# Mutating a minibinder against a Rhodobacterales tail terminator

Target, the tail terminator from Rhodobacterales (possibly one domain of it): MIRESDISDALAARLEEVVGIPAIIWENEDAEPNPEEEYIVVELVRLPPQDATLNGDGTVQRGFMQAAVLTELGQLARRGERLAENIAEHFPKALKLAVPGGKITINRPAFIGKGYRDGTHWRVPVHIHYQAS

Starting binder: RKLINKFRRLFNELVELRKARKKTGGSDKEINRKIIKVLIELIKTIIEAEKSGTSPSIVSSLTRRVARMVRLIKR

The predicted pose of the binder on its target:
Amino acid sequence: MIRESDISDALAARLEEVVGIPAIIWENEDAEPNPEEEYIVVELVRLPPQDATLNGDGTVQRGFMQAAVLTELGQLARRGERLAENIAEHFPKALKLAVPGGKITINRPAFIGKGYRDGTHWRVPVHIHYQAS
Amino acid sequence: RKLINKFRRLFNELVELRKARKKTGGSDKEINRKIIKVLIELIKTIIEAEKSGTSPSIVSSLTRRVARMVRLIKR
Repeated sequence: MIRESDISDALAARLEEVVGIPAIIWENEDAEPNPEEEYIVVELVRLPPQDATLNGDGTVQRGFMQAAVLTELGQLARRGERLAENIAEHFPKALKLAVPGGKITINRPAFIGKGYRDGTHWRVPVHIHYQAS
Repeated sequence: RKLINKFRRLFNELVELRKARKKTGGSDKEINRKIIKVLIELIKTIIEAEKSGTSPSIVSSLTRRVARMVRLIKR
């Protein structure tokens, strides 16, 4: 089995390569950035492994990365949508990322959810599905 | 804002230097010198951002990105 910390490092490193990507806040933090600051909130959601054998051999780890783009209210909503599109384009289906012990494969097209107001920011969610084997 | 854009530019440069370092197997002294210089500038930029009122969560995020890149360069 591939270490979950290696999975999160690989996904984070890939996300950090997006040109112009705002600051990335990993896991829920108590303090919200200032209203004029843009950022990405990332949560990694693990799903039950698939194709496990009786002894656990051949297990395929899977889940999705939820990357929400947070931009300043009162700006054109297109700023957050453009950032979300850039993120989605950087994680195309069939993308493979090397990790110790195997690889991560992006196994679905990225999904950009509907933007909405979230407190002092405009939020555009992006869902990136992966498997590791 | 200007400090965040400076961070982004420097970080992109660091990403490209890491790619160049991997191609030379880590033996190119000029590439290694540039990496160290850019790392110092990134740390200075983070410190300046903190002093300028950038929120702690943003400062922490930038710090983590630099730390991750250092780990990746060592690989």

All structures and binding effects described here are computed, not measured.

## N12Y and R65P

The starting baseline has no reliably modelled position on the target, so its contacts are unknown. What do N12Y in binder helix 1 and R65P in helix 3 do?

Prediction: This design is a poorer predicted binder and is dropped. It too cannot be placed, so contacts offer no explanation, though proline may disrupt helix 3.

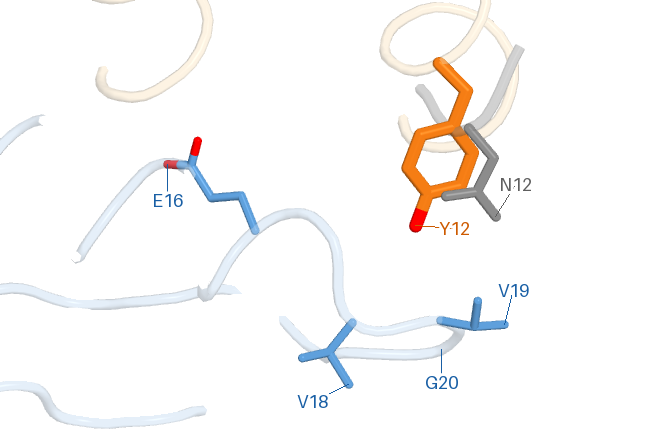
N12Y near target E16, V18, V19 and G20, with the old side chain gray, the new one orange and target residues blue. Dashes in these pictures mark polar contacts in a single prediction; a bond that most other predictions lack is treated as absent in the text.

## R71T

Binder R71, late in helix 3, has no known partner. Does threonine here matter?

Prediction: Predicted binding is about the same, and the pose remains uncertain. R71 stays.

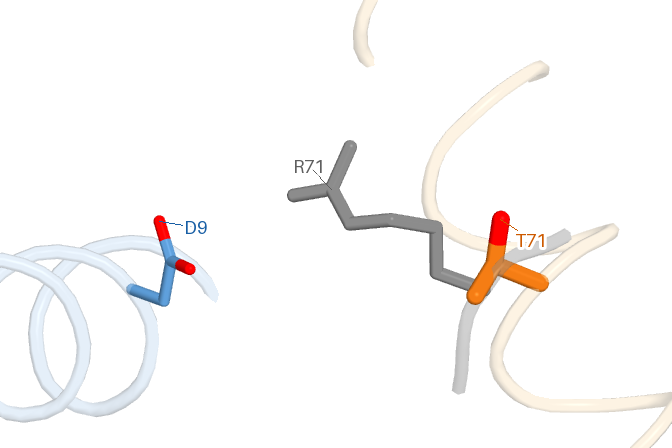
R71T beside target D9.

## S57P and I58V

Binder S57 and I58 lie early in helix 3, their contacts also unknown. How do proline and valine fare?

Prediction: The pair is predicted to strengthen binding and becomes the baseline. A defined pose appears, with P57 against target A31, E32 and P33, and V58 against target A23, P33 and E37. Proline often suits a helix's first turn, but neither mutation is tested alone.

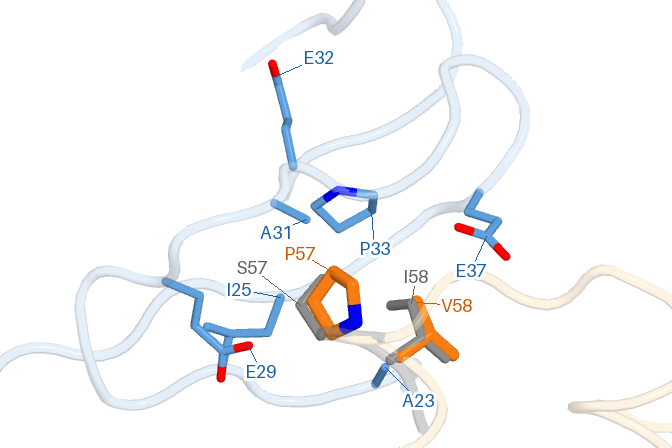
S57P and I58V with target A23, A31, E32, P33 and E37.

## N12Q

Binder N12 grazes target V19 and G20. What does a longer amide do?

Prediction: Predicted binding hardly moves, so N12 stays. Q12 only brushes target E17 and V19. Binder R1 gains a hydrogen bond to the backbone of target E36, while binder P57 loses target E32.

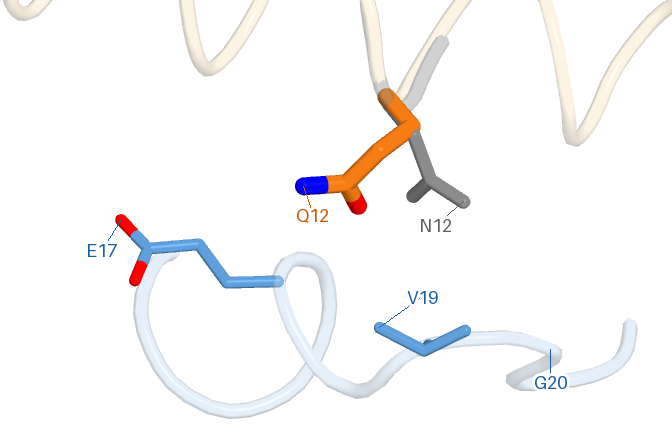
N12Q near target E17, V19 and G20.

## R8I and T54V

Binder R8, in helix 1, rests on target G20 and forms a salt bridge with E38, but lies near the target's positive R79. Binder loop residue T54 skims target E37. What if both become hydrophobic?

Prediction: There is no clear predicted gain or loss, and the baseline stands. I8 still meets G20, and V54 still skims E37. Losing the salt bridge may offset relief from charge repulsion.

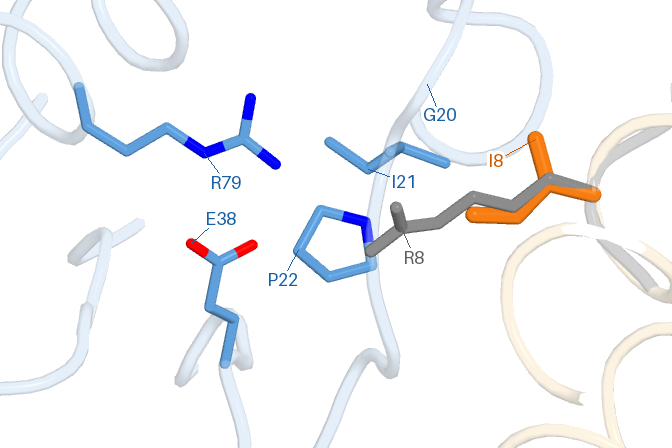
R8I with target G20, E38 and R79.

## N12Q and K51E

Binder N12 lightly touches target V19 and G20, while K51, in helix 2, has no consistent partner. Does pairing N12Q with a charge reversal matter?

Prediction: Modelled binding is essentially unchanged, and neither mutation is kept. Q12 grazes target E17, and E51 stays off the interface, which probably makes its charge unimportant.

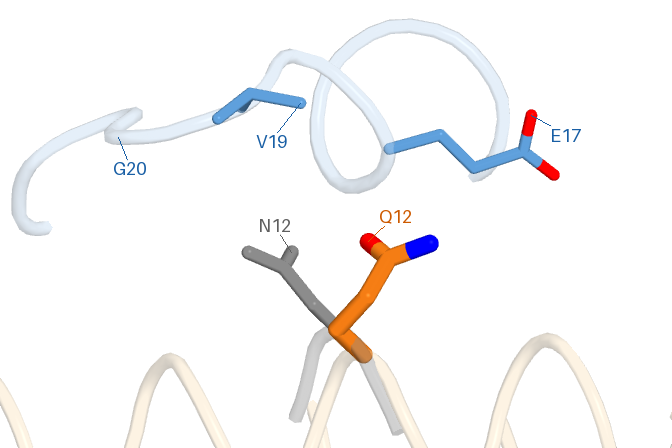
N12Q beside target E17, V19 and G20.

## V58R and R65V

Binder V58 sits against target A23, P33 and E37. Binder R65 lies along target E16 and hydrogen-bonds to the backbone of P22. What if they trade side chains?

Prediction: A large predicted loss follows, and the design is discarded. It has no dependable pose. Arginine may crowd position 58, and valine's side chain cannot replace R65's hydrogen bond; either could be responsible.

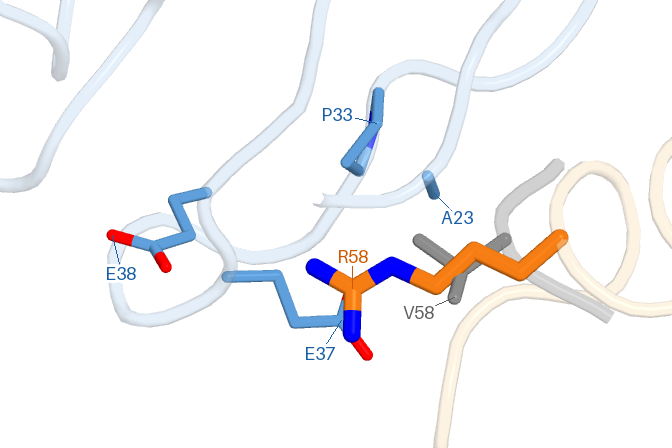
V58R laid onto the baseline pose, with target A23, P33 and E37.

## R8I and L62F

Binder R8 touches target G20 and pairs with E38 near R79. Binder L62, in helix 3, makes no lasting contact. How do isoleucine and phenylalanine compare?

Prediction: Predicted binding is much stronger, making this the baseline. I8 keeps the G20 contact, and F62 reaches target A23. The neutral result for R8I with T54V hints that the larger ring matters, although L62F is not isolated.

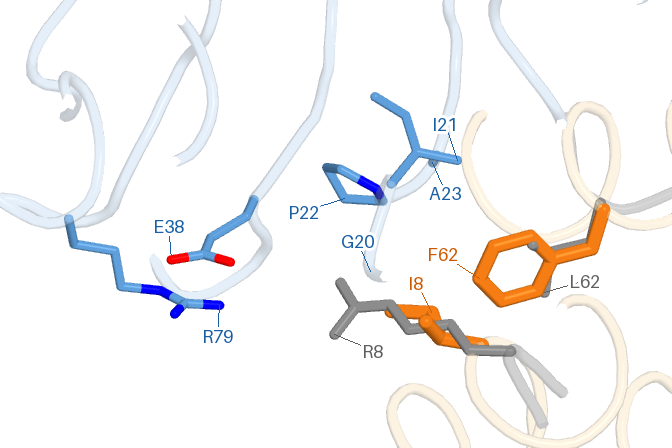
R8I and L62F with target G20, A23, E38 and R79.

## S61E and F62Y

Binder S61 and F62 both touch target A23 from helix 3, and S61 hydrogen-bonds to the backbone of target I24. What do an acid and a ring hydroxyl bring?

Prediction: They are predicted to weaken binding greatly and are dropped. Those contacts persist, and E61 also leans on target I24 and I25, but it approaches negative E16. Binder N12 loses target V19, V58 loses target E37, and R64 loses its backbone bond to target I24. Charge repulsion, the added hydroxyl or both may be responsible.

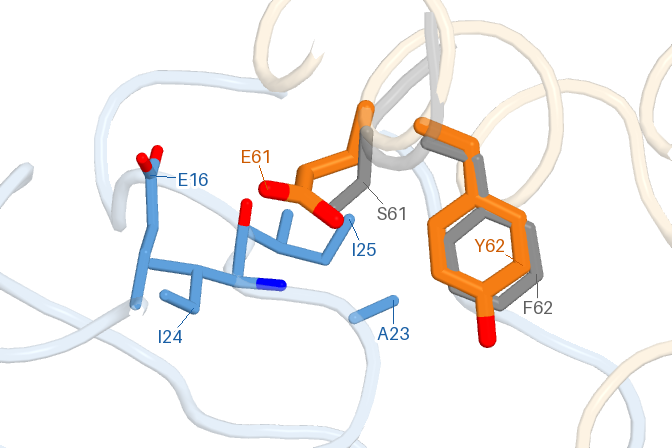
S61E and F62Y with target E16, A23, I24 and I25.

## T54I and S61L

Binder T54 just reaches target E37, while S61 meets target A23 and the I24 backbone. What happens with larger, nonpolar replacements?

Prediction: The design is a far poorer predicted binder, with no settled pose, and is set aside. Both replacements tried for S61 are bulkier, suggesting limited room, though each comes with another mutation.

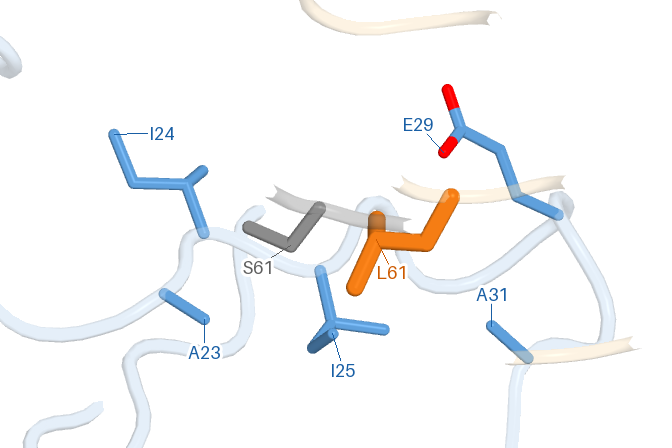
S61L near target A23, I24 and I25.

## V58T

Binder V58 contacts target A23, P33 and E37. What does exchanging one methyl for a hydroxyl do?

Prediction: This is a predicted gain, and T58 joins the baseline. It retains A23 and hydrogen-bonds to E37. Binder I4 now also meets E37, and I8 adds target I21 and P22. Threonine probably suits this partly polar spot by keeping valine's shape while offering the acid a donor.

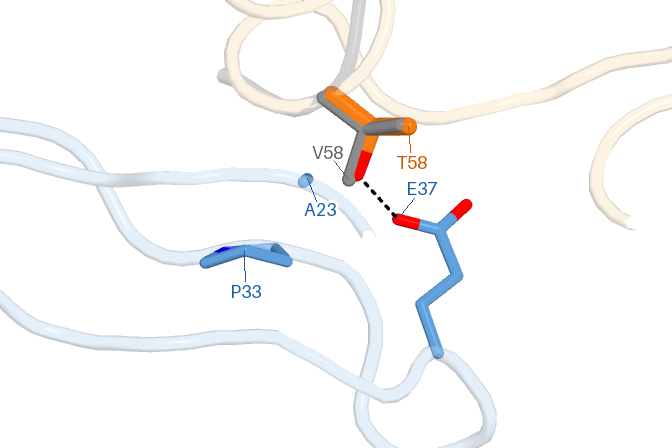
V58T with target A23, P33 and E37.

## R1S and P57V

The binder's terminal R1 brushes target E36, and P57 rests against target A31, E32 and P33. Do serine and valine change anything?

Prediction: Predicted binding stays about level, so the baseline holds. S1 has no stable contact. V57 keeps proline's partners and adds target I25, perhaps balancing two lost contacts: binder S55 with target N34, and binder R65 with target I21.

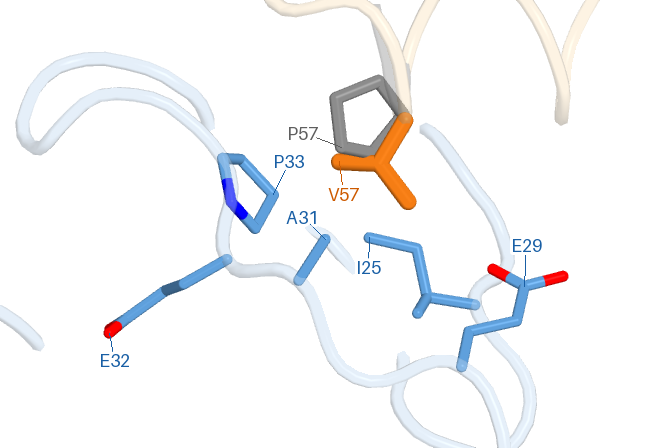
P57V with target I25, A31, E32 and P33.

## T58I and R65V

Binder T58 touches target A23 and bonds to E37. Binder R65 lies against target E16 and I21, hydrogen-bonding to the backbone of I21 and P22. How do two hydrophobic substitutes fare?

Prediction: Predicted binding is far weaker, the pose becomes uncertain, and neither is retained. Both mutations remove hydrogen-bond donors, a plausible cause that cannot be pinned on just one.

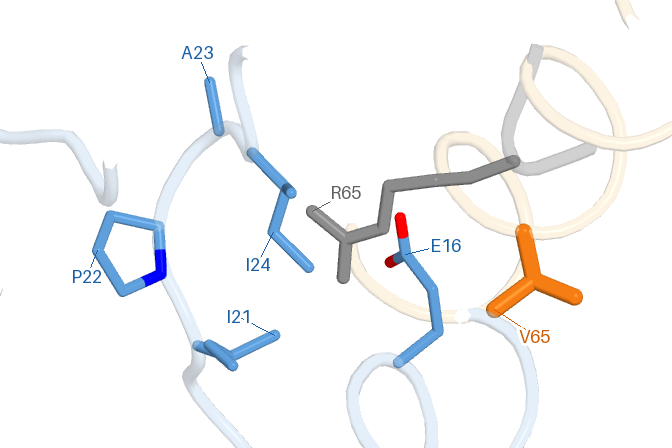
R65V near target E16, I21 and P22.

## V15I and L72A

Binder V15, in helix 1, contacts target E17, while L72, in helix 3, grazes target A13. What if the first grows and the second shrinks?

Prediction: The predicted loss is large, and the baseline remains. The design cannot be placed reliably, and the modest original contacts do not explain why.

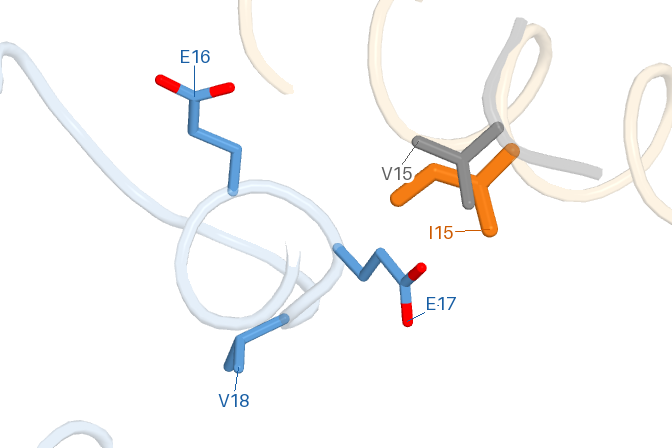
V15I overlaid on the baseline pose, with target E16, E17 and V18.

## R71S and L72Y

Binder R71 forms a salt bridge with target D9, and L72 skims target A13. What follows from serine and tyrosine?

Prediction: The pair is predicted to weaken binding and is not kept. Y72 settles against A13, but S71 has no consistent partner. The added packing may not repay the lost salt bridge. R71T was neutral earlier, but in a design without a defined pose.

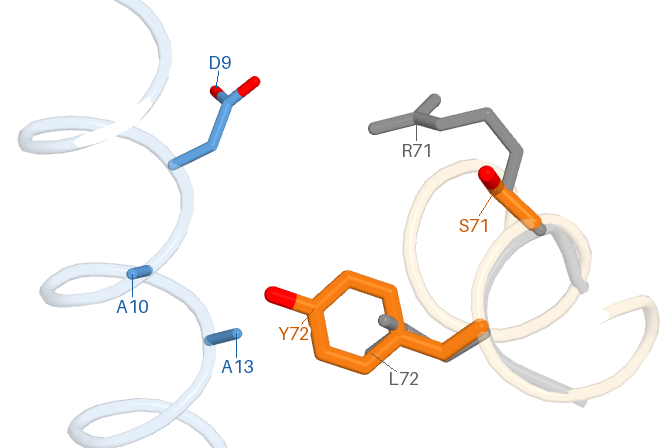
R71S and L72Y with target D9, A10 and A13.

## V15Q and R68H

Binder V15 touches target E17. Binder R68, in helix 3, forms salt bridges with target D9 and E16 and lies against A13 and E16. How do glutamine and histidine compare?

Prediction: This much poorer predicted binder has no reliable pose and is dropped. Histidine, shorter and mostly neutral, probably cannot bridge both acids, though V15Q may contribute.

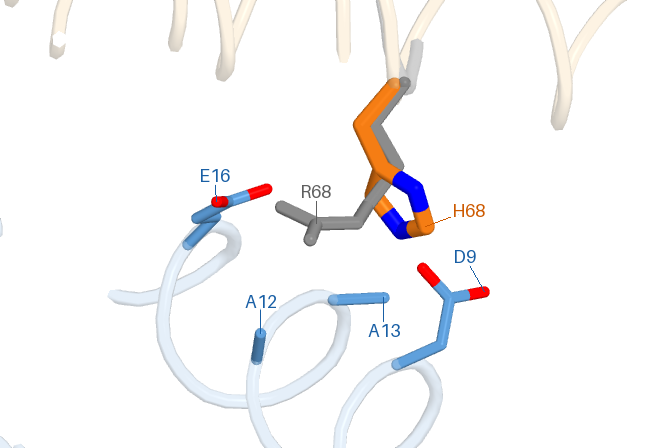
R68H overlaid on the baseline pose, with target D9, A13 and E16.

## R68F

Binder R68 spans target D9, A13 and E16. What does an aromatic ring do in its place?

Prediction: This mutation alone causes a large predicted loss, so R68 stays. F68 touches D9 and A13 but forms no salt bridges. Binder N12 loses hydrogen bonds to the backbone of target V18 and G20, and binder G53 loses its bond to target N34. Binder R65 gains a salt bridge with E16 and contact with target I24, and binder K19 reaches target E17, apparently too little to replace arginine's charge pairing.

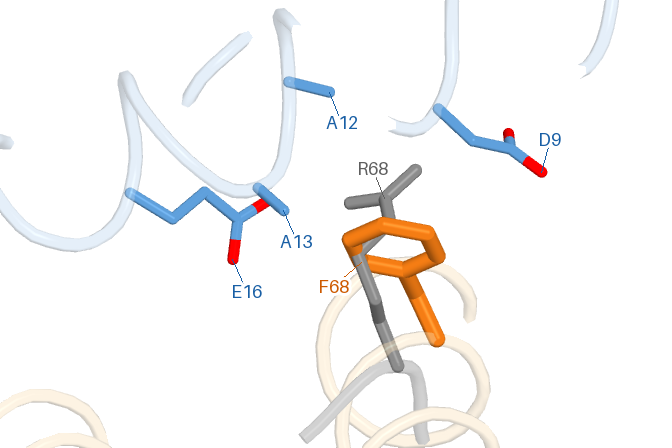
R68F with target D9, A12, A13 and E16.

## I8M and F62Y

Binder I8 covers target G20, I21 and P22, and F62 meets target A23. What do methionine and tyrosine do?

Prediction: Predicted binding is much weaker, and both are dropped. Y62 keeps A23, but M8 loses I21. Binder I4 leaves target E37, and binder N12 loses its backbone bonds to target V18 and G20. Both designs containing F62Y fare badly, casting suspicion on the hydroxyl without isolating it.

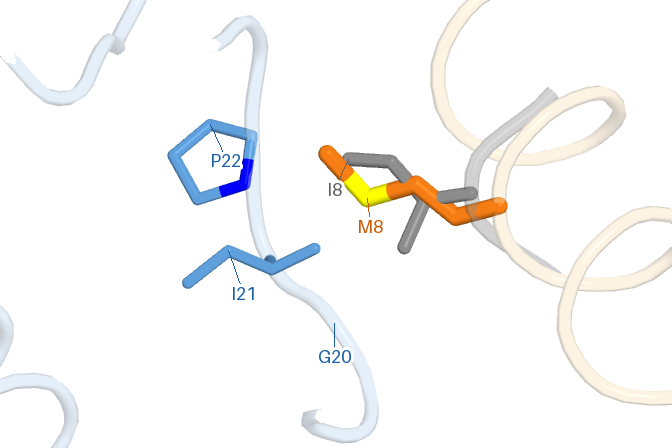
I8M with target G20, I21 and P22.

## What this target wants from a binder

The best design carries R8I, S57P, I58T (by way of valine) and L62F. It is a far better predicted binder than the start, with a confidently modelled interface.

Final binder: RKLINKFIRLFNELVELRKARKKTGGSDKEINRKIIKVLIELIKTIIEAEKSGTSPPTVSSFTRRVARMVRLIKR

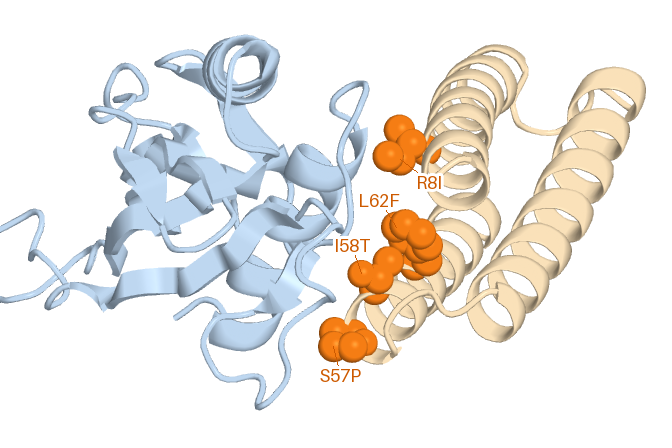
The final complex, with the target pale blue, the binder pale orange and side chains that differ from the start as orange spheres.

The predictions favor nonpolar packing along the target's G20 to A23 loop, supplied by binder I8 and F62. Proline at binder position 57 fits target A31 to P33, and valine appears tolerated. Binder I4, F11 and V15 add packing against target E37, E16 and E17, respectively.

They also favor compact hydrogen-bonding residues: binder T58 and S55 for target E37, S61 for the target's I24 backbone, and N12 for its V18 and G20 backbone. Arginines along helix 3 complement the acidic surface. Binder R68, the best supported, pairs with target D9 and E16, R71 with D9, and R64 with E29, while R65 bonds to the target backbone at I21 and P22.

The predictions argue against removing R68. On the less certain evidence of paired mutations, they also disfavor losing binder R65 or R71, enlarging positions 58 or 61, placing tyrosine at 62, and altering V15 or L72.